# Interface edits in a minibinder against a DUF3240 domain-containing protein

The binder covered a mixed surface on its target, a DUF3240 domain-containing protein from Methylophilaceae. This surface comprised a helix bearing nonpolar and acidic side chains, an adjacent loop rich in alanine and glycine, and a polar edge. All structures and binding outcomes described here came from prediction, and none was measured.

Target sequence: MECLLTIFAPPALEEALVDWLLEEERIHGFSTAEIFGHGERESGMTLLEQVAGRQRRVQFLVQTDAAMAADMIRHLREHYAGAGLHYLLTPVIEGGRI

Starting sequence of the 80-residue binder: RRVTAPDYEVIRLSKAELDGVEYYKAIMRNKNLSGDDPDVTVDQLWVVVYARIDDDGEVVAIVADLNGRVIDLTLPVRID

A model of the two together, with the target as the first chain:
């Protein structure tokens, strides 16, 4: 089953996660975006982020299959536990190229 | 070219520039703490070290959190 794995990461981990994803042959590509999270009260927010009520993150969008997504989630848990990552795994009804 | 510190393992080593000065950038995790422990905070477990050798041959290190905030942590960093 095709899935979209969305990963939200602290900015300092962007390059490590990019390198990891680029080395994985089963991944056919991914995208990144700078985003700002709202409503979180975790440690690590700057004073400006605390005042603005948002936190800067890097979003990764990885379209893959369910087996590879499970492997990626396991990798994140094994290597980045406690780093403040979170993820969403959603089904893809249809993907393709035009 | 290794960047090390006691009690930490290097997860990723790269280069970075701060105010026009090049540093080794090391993402490090405290190997004596568990990321599964609810009493362990991100800042106790993860640090980013920017390190260089100055003109006198001394290691200069800046320690930051994963969001880029410099933190007041004395860490005996070595560069081999």
């Amino acid at each position: 089953m095709e899935c979209l794995l969305t990963i939200f990461a602290p900015p300092a981990l962007e390059e490590a996660l990019v390198d990891w994803l680029l080395e994985e042959e089963r991944i056919h590509g991914f995208s990144t975006a700078e985003i700002f999270g709202h409503g979180e009260r975790e440690s690590g927010m700057t004073l400006l982020e605390q005042v603005a009520g948002r936190q800067r993150r890097v979003q990764f969008l990885v379209q893959t299959d369910a087996a590879m997504a499970a492997d990626m989630i396991r990798h994140l848990r094994e290597h980045y536990a406690g780093a403040g990552l979170h993820y969403l795994l959603t089904p893809v009804i249809e993907g393709g190229r035009i | 070219r290794r960047v090390t510190a006691p009690d930490y393992e290097v997860i990723r080593l790269s280069k970075a520039e701060l105010d026009g000065v090049e540093y080794y950038k090391a993402i490090m995790r405290n190997k004596n703490l568990s990321g599964d422990d609810p009493d362990v905070t991100v800042d106790q477990l993860w640090v980013v070290v920017y390190a260089r050798i100055d003109d006198d041959g001394e290691v200069v290190a800046i320690v930051a959190d994963l969001n880029g905030r410099v933190i007041d942590l004395t860490l005996p960093v070595r560069i081999d």

In the starting model, binder W46 lay against target H79, Y80 and A83, while binder L66 sat where the target's P10–L13 segment met that loop. Binder R12 faced target E15 and D19, and binder N67 reached target R57. Each candidate was compared with the parent sequence, meaning the best design up to that point, and its edits were carried forward only where stated.

## The Y80–G84 loop and the adjacent helix of the target

The W46F variant's predicted engagement with the target faded. On the binder's fourth strand, W46 had rested against target H79, Y80 and A83 and formed a hydrogen bond to the backbone of A81. The variant could not be placed reliably. Phenylalanine is smaller than tryptophan and lacks its ring NH donor, and either difference may have mattered.

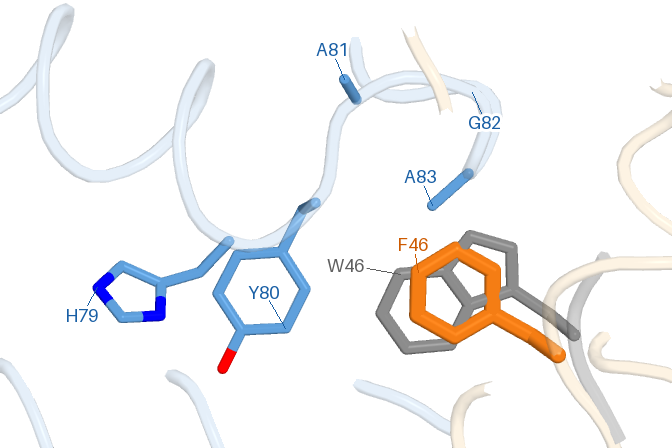
W46F beside target H79–A83, with the old side chain in gray, the new one in orange and target residues in blue. In every panel, a dashed line is a polar contact in that particular model; the text follows the consensus of the predictions, so the two can differ.

Under G35A and V42R, the interface was predicted to become stronger. Both positions lay in a binder loop. G35 had only grazed target A81 and G82, whereas the methyl group of A35 settled against A81. R42 kept valine's contact with target A83 and added a hydrogen bond to the G82 backbone, despite approaching the similarly charged target R57. Either edit could have supplied the gain, and both entered the parent sequence.

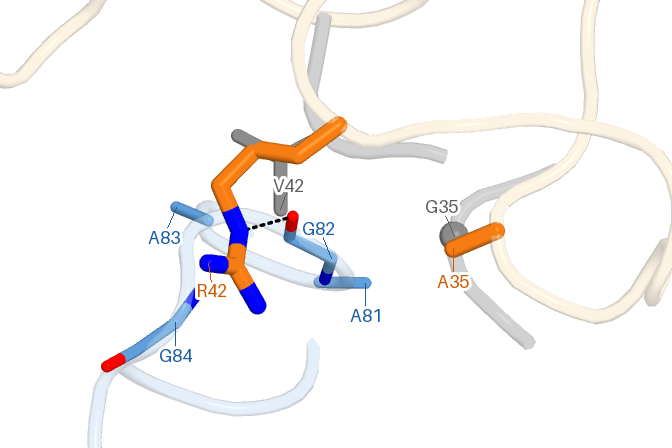
G35A and V42R beside target A81, G82, A83 and G84.

In the R12K variant, modelled binding was about as strong as in the parent sequence. On the binder's second strand, lysine preserved arginine's packing against target E15 and A16 and its salt bridge to D19. The bridge to E15 disappeared, but binder S14 gained a hydrogen bond to that residue, which may have compensated.

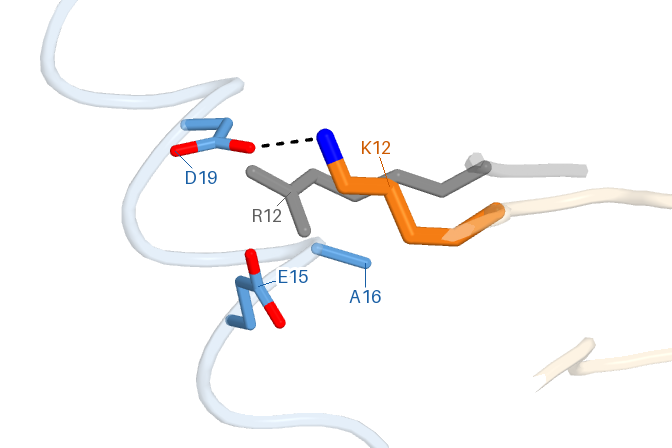
R12K with target E15, A16 and D19.

As a result of L66D, a large amount of predicted affinity was lost. From a binder loop, L66 had contacted target P10, A12, L13 and A83 and shared a main-chain hydrogen bond with A12. No dependable complex emerged for the variant. A carboxylate would probably have had to shed water on this nonpolar patch without finding a charged partner.

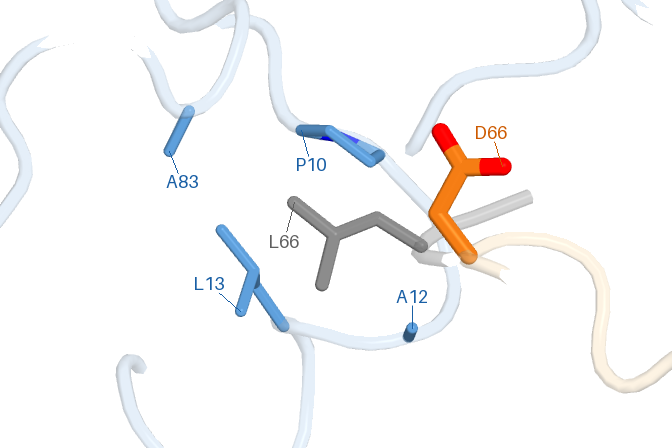
L66D with target P10, A12, L13 and A83.

The V48M variant was predicted to engage the target about as strongly as the parent sequence did. V48, on the binder's fourth strand, had scarcely reached target A12, and the longer methionine packed against it. Binder I27 meanwhile shifted from target L13 to A12, suggesting that packing was redistributed with little net benefit.

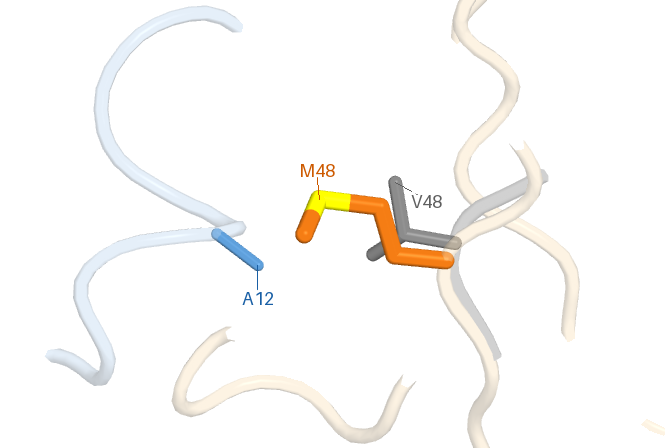
V48M next to target A12.

For R29S with R42A, the model expected binding to fall. R29, on the binder's third strand, had donated a hydrogen bond to the backbone of target H79, whereas serine made no lasting contact. Binder A42 lost the bond to target G82 and the packing on A83, and merely brushed G82. Both replacements were probably too short to hold the target loop, although their separate costs were unresolved.

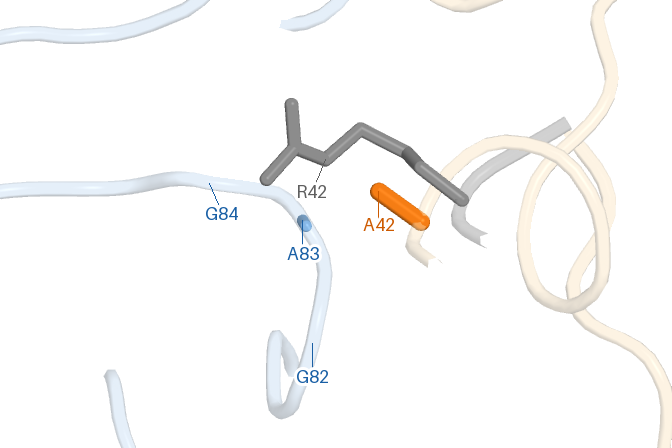
R42A beside target G82, A83 and G84.

With R42S and W46M together, predicted engagement faded sharply. Binder R42 and W46 had hydrogen-bonded to the backbones of target G82 and A81, respectively, and both had touched A83, with W46 also covering Y80. The candidate's binding mode was uncertain. Given the W46F result, losing the indole ring was a plausible cause, but R42S may have contributed.

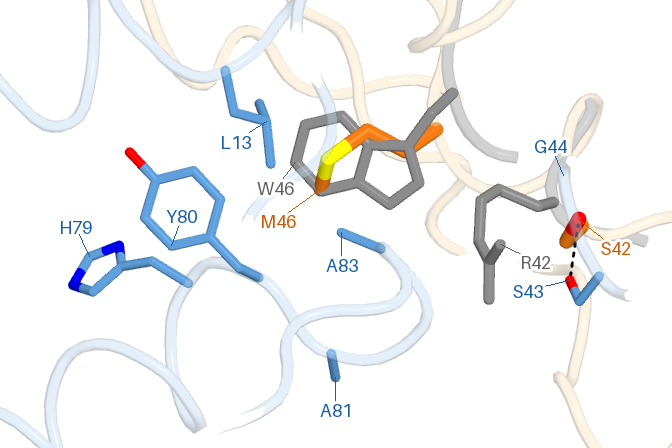
R42S and W46M with target residues including H79, Y80, A81 and A83.

Under L45T and V48D, the modelled interface became much weaker. Binder loop residue L45 had leaned on target G82, and binder V48 had been only marginally in contact with target A12. The variant gave no trustworthy arrangement from which to read new contacts. Threonine offers less nonpolar surface, and aspartate favors strands poorly and is costly to bury, so either packing or the binder's fold may have suffered.

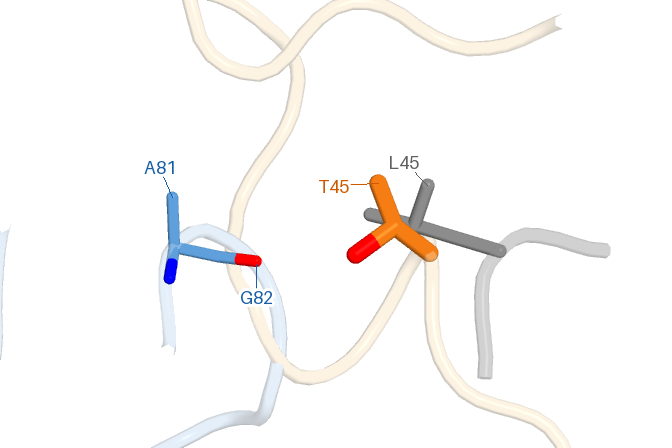
L45T, overlaid on the parent's pose, with target A81 and G82.

In the R42T variant, predicted binding roughly matched that of the parent sequence. Threonine retained the hydrogen bond to the target G82 backbone and the packing against A83, while removing the positive charge near target R57. Arginine's length and charge therefore appeared dispensable at this binder position.

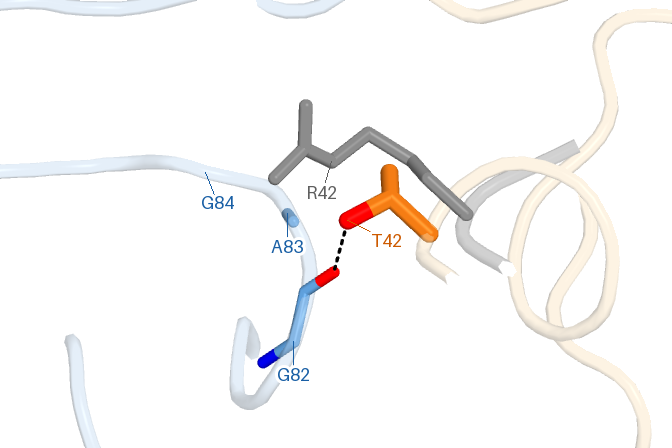
R42T beside target G82, A83 and G84.

As a result of W46K, computed affinity dropped steeply. Tryptophan had covered target Y80 and A83 and bonded to the A81 backbone, whereas the lysine variant had no well-defined position on the target. Lysine can also donate hydrogen bonds, but its flexible, charged chain was presumably a poor substitute for a flat ring with a fixed donor.

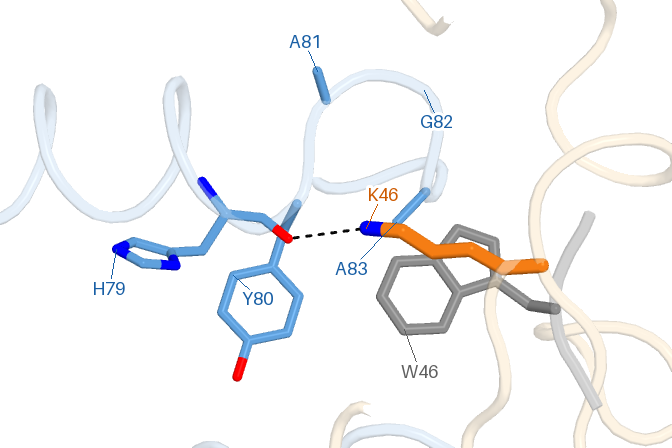
W46K with target H79–A83.

The variant carrying R42E and L66V was predicted to engage the target far less strongly than the parent sequence did. Its placement was too uncertain to assign contacts. Glutamate could not donate binder R42's hydrogen bond to target G82, and valine may have been too short to fill the space among target P10, A12, L13 and A83. Neither edit was tested alone.

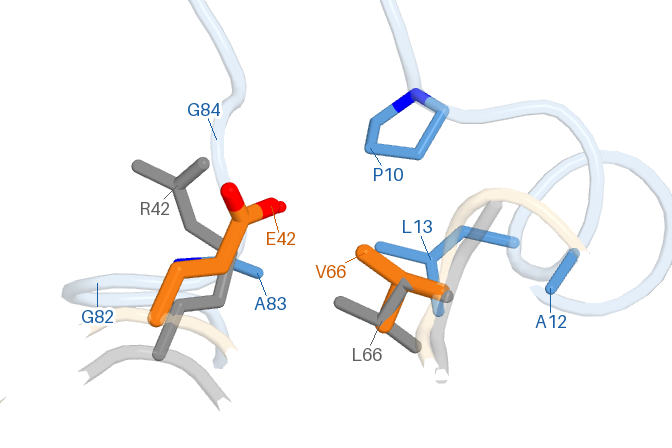
R42E and L66V with target P10, A12, L13 and G82–G84.

For W46F, now in the parent sequence containing A35 and R42, the model expected binding to fall markedly. The tryptophan contacts with target Y80, A81 and A83 again gave way to an unreliable complex. The binder's added loop contacts evidently did not make up for the smaller ring and missing donor.

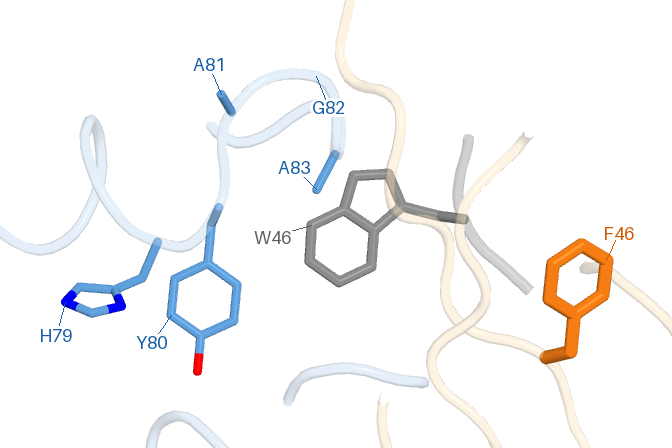
W46F, overlaid on the parent's pose, with target H79–A83.

## The target's R57 edge and acidic helix face

With R42H and N67E, predicted engagement declined. Binder H42 kept the hydrogen bond to the target G82 backbone but packed against G82 instead of A83. In another binder loop, E67 replaced asparagine's hydrogen bond to target R57 with a salt bridge. These contacts did not readily explain the decline, which could not be assigned to either edit.

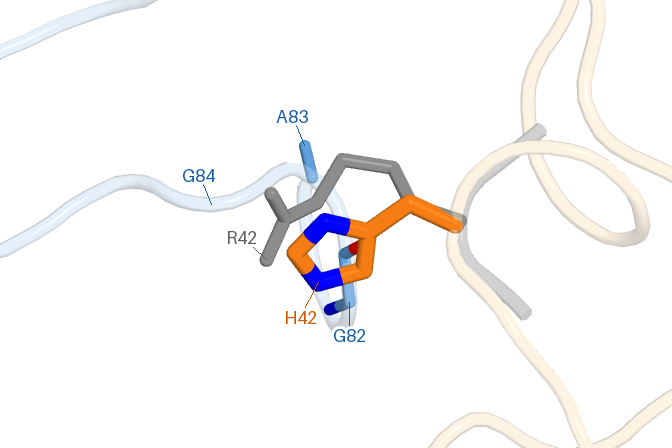
R42H beside target G82, A83 and G84.

Under R12Y, the interface was expected to become stronger. Tyrosine exchanged arginine's salt bridges to target E15 and D19 for hydrogen bonds, kept the packing on E15 and A16, and extended it to D19. Further hydrogen bonds joined binder S14 to target E15, binder K25 to the target A12 backbone, and binder R42 to the target S43 backbone. A ring with a polar tip seemingly suited this helix better than the positive charge of arginine or lysine. R12Y was carried forward.

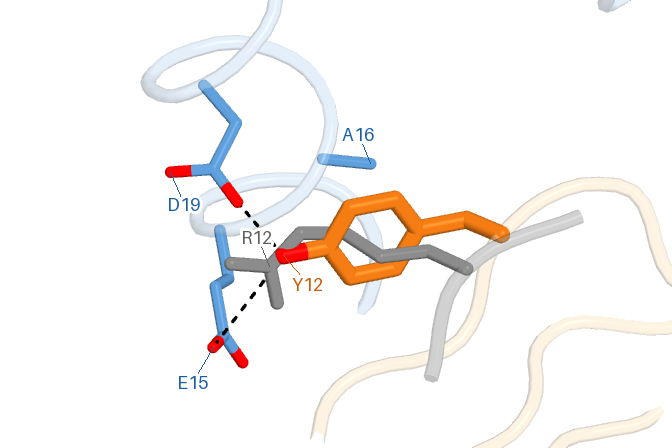
R12Y with target E15, A16 and D19.

In the S14R variant, computed binding remained close to that of the parent sequence. On the binder's second strand, arginine replaced serine's hydrogen bond to target E15 with packing and a salt bridge. Binder Y12 lost its own hydrogen bond to E15, so the two side chains may have competed for one carboxylate.

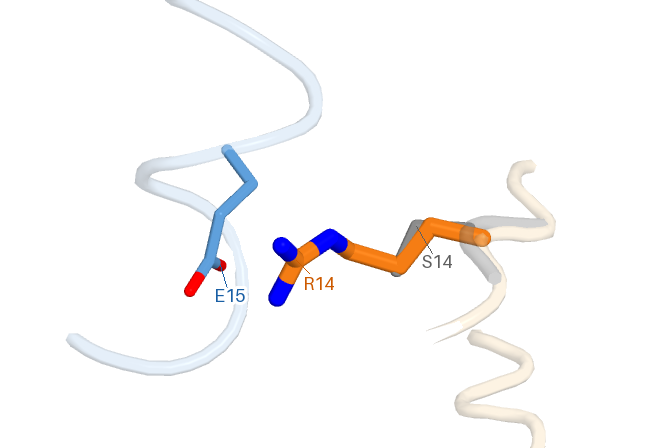
S14R next to target E15.

As a result of N67D, predicted affinity was gained. Binder N67 had hydrogen-bonded to target R57 and the G44 backbone, and aspartate instead formed a salt bridge with R57. This pairing apparently outweighed the nearby negative charge of target E49 and the loss of binder R42's contacts with target S43 and G84. Glutamate had also formed the bridge, but alongside R42H and in an earlier parent, so the two acids were not directly compared. N67D joined the parent sequence.

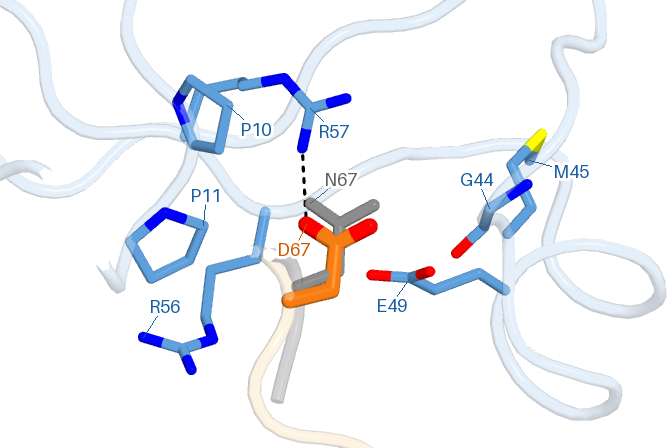
N67D with target residues including G44, E49 and R57.

## The nonpolar center of the interface

The variant with I27V and W46M was modelled as engaging the target far less strongly than the parent sequence did. I27, on the binder's third strand, had rested on target L13, whereas valine only skimmed A12 and L13. Binder M46 still touched target Y80 and A83 but lost the H79 contact and the A81 hydrogen bond. Binder K25 also lost its bond to the target A12 backbone. The two smaller side chains probably loosened the center, in unknown proportions.

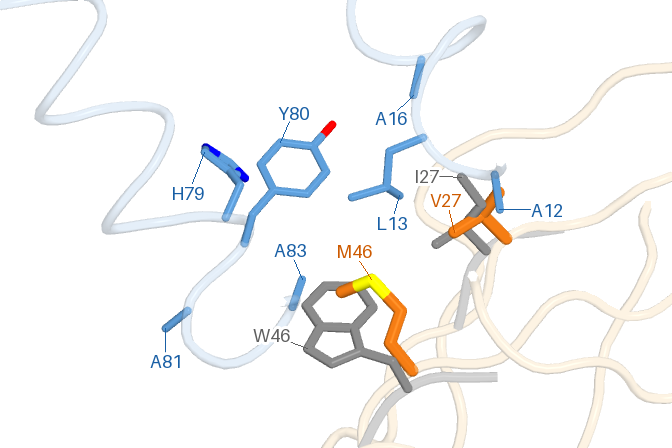
I27V and W46M with target residues including A12, L13, H79, Y80, A81 and A83.

## The interface as a whole

The best design carried R12Y, G35A, V42R and N67D. It was predicted to bind far better than the starting sequence, and its interface was modelled with confidence.

Final sequence: RRVTAPDYEVIYLSKAELDGVEYYKAIMRNKNLSADDPDVTRDQLWVVVYARIDDDGEVVAIVADLDGRVIDLTLPVRID

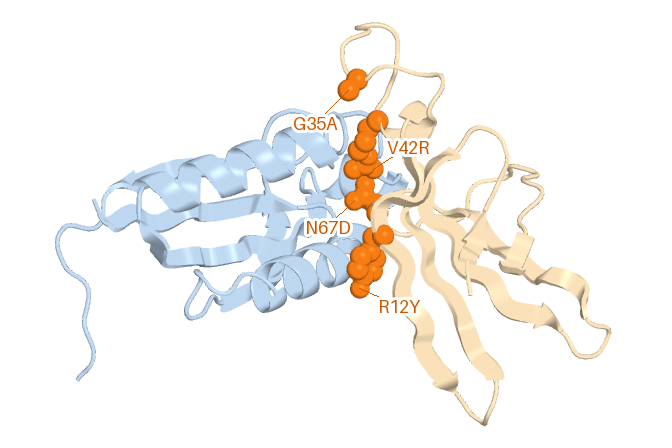
The final complex, with the target in pale blue, the binder in pale orange and side chains that differ from the start as orange spheres.

The predictions favored a center built on binder W46 and L66. Tryptophan supplied both a broad ring and a backbone-directed hydrogen bond at the target's H79–A83 segment, while leucine filled the nonpolar patch around target A12 and L13. Binder I11, I27, A35 and L45 added surrounding packing, and binder S14, K25 and R69 hydrogen-bonded to target E15, A12 and T46, respectively.

Around this center, the models preferred tyrosine at binder position 12, lying along target E15, A16 and D19, and aspartate at binder position 67, opposite target R57. Binder position 42 accepted arginine or threonine, both touching target A83, although the bond to target G82 was absent from the final model. Methionine at binder position 48 and arginine at 14 added contacts without a clear predicted benefit.

The clearest changes to avoid were replacing binder W46, even with phenylalanine, and putting aspartate in place of binder L66. Shorter side chains at binder positions 27, 29, 45 and 66, aspartate at 48, and alanine, serine, glutamate or histidine at 42 also appeared in candidates with weaker predicted binding, but only as paired edits, so their individual costs remained uncertain.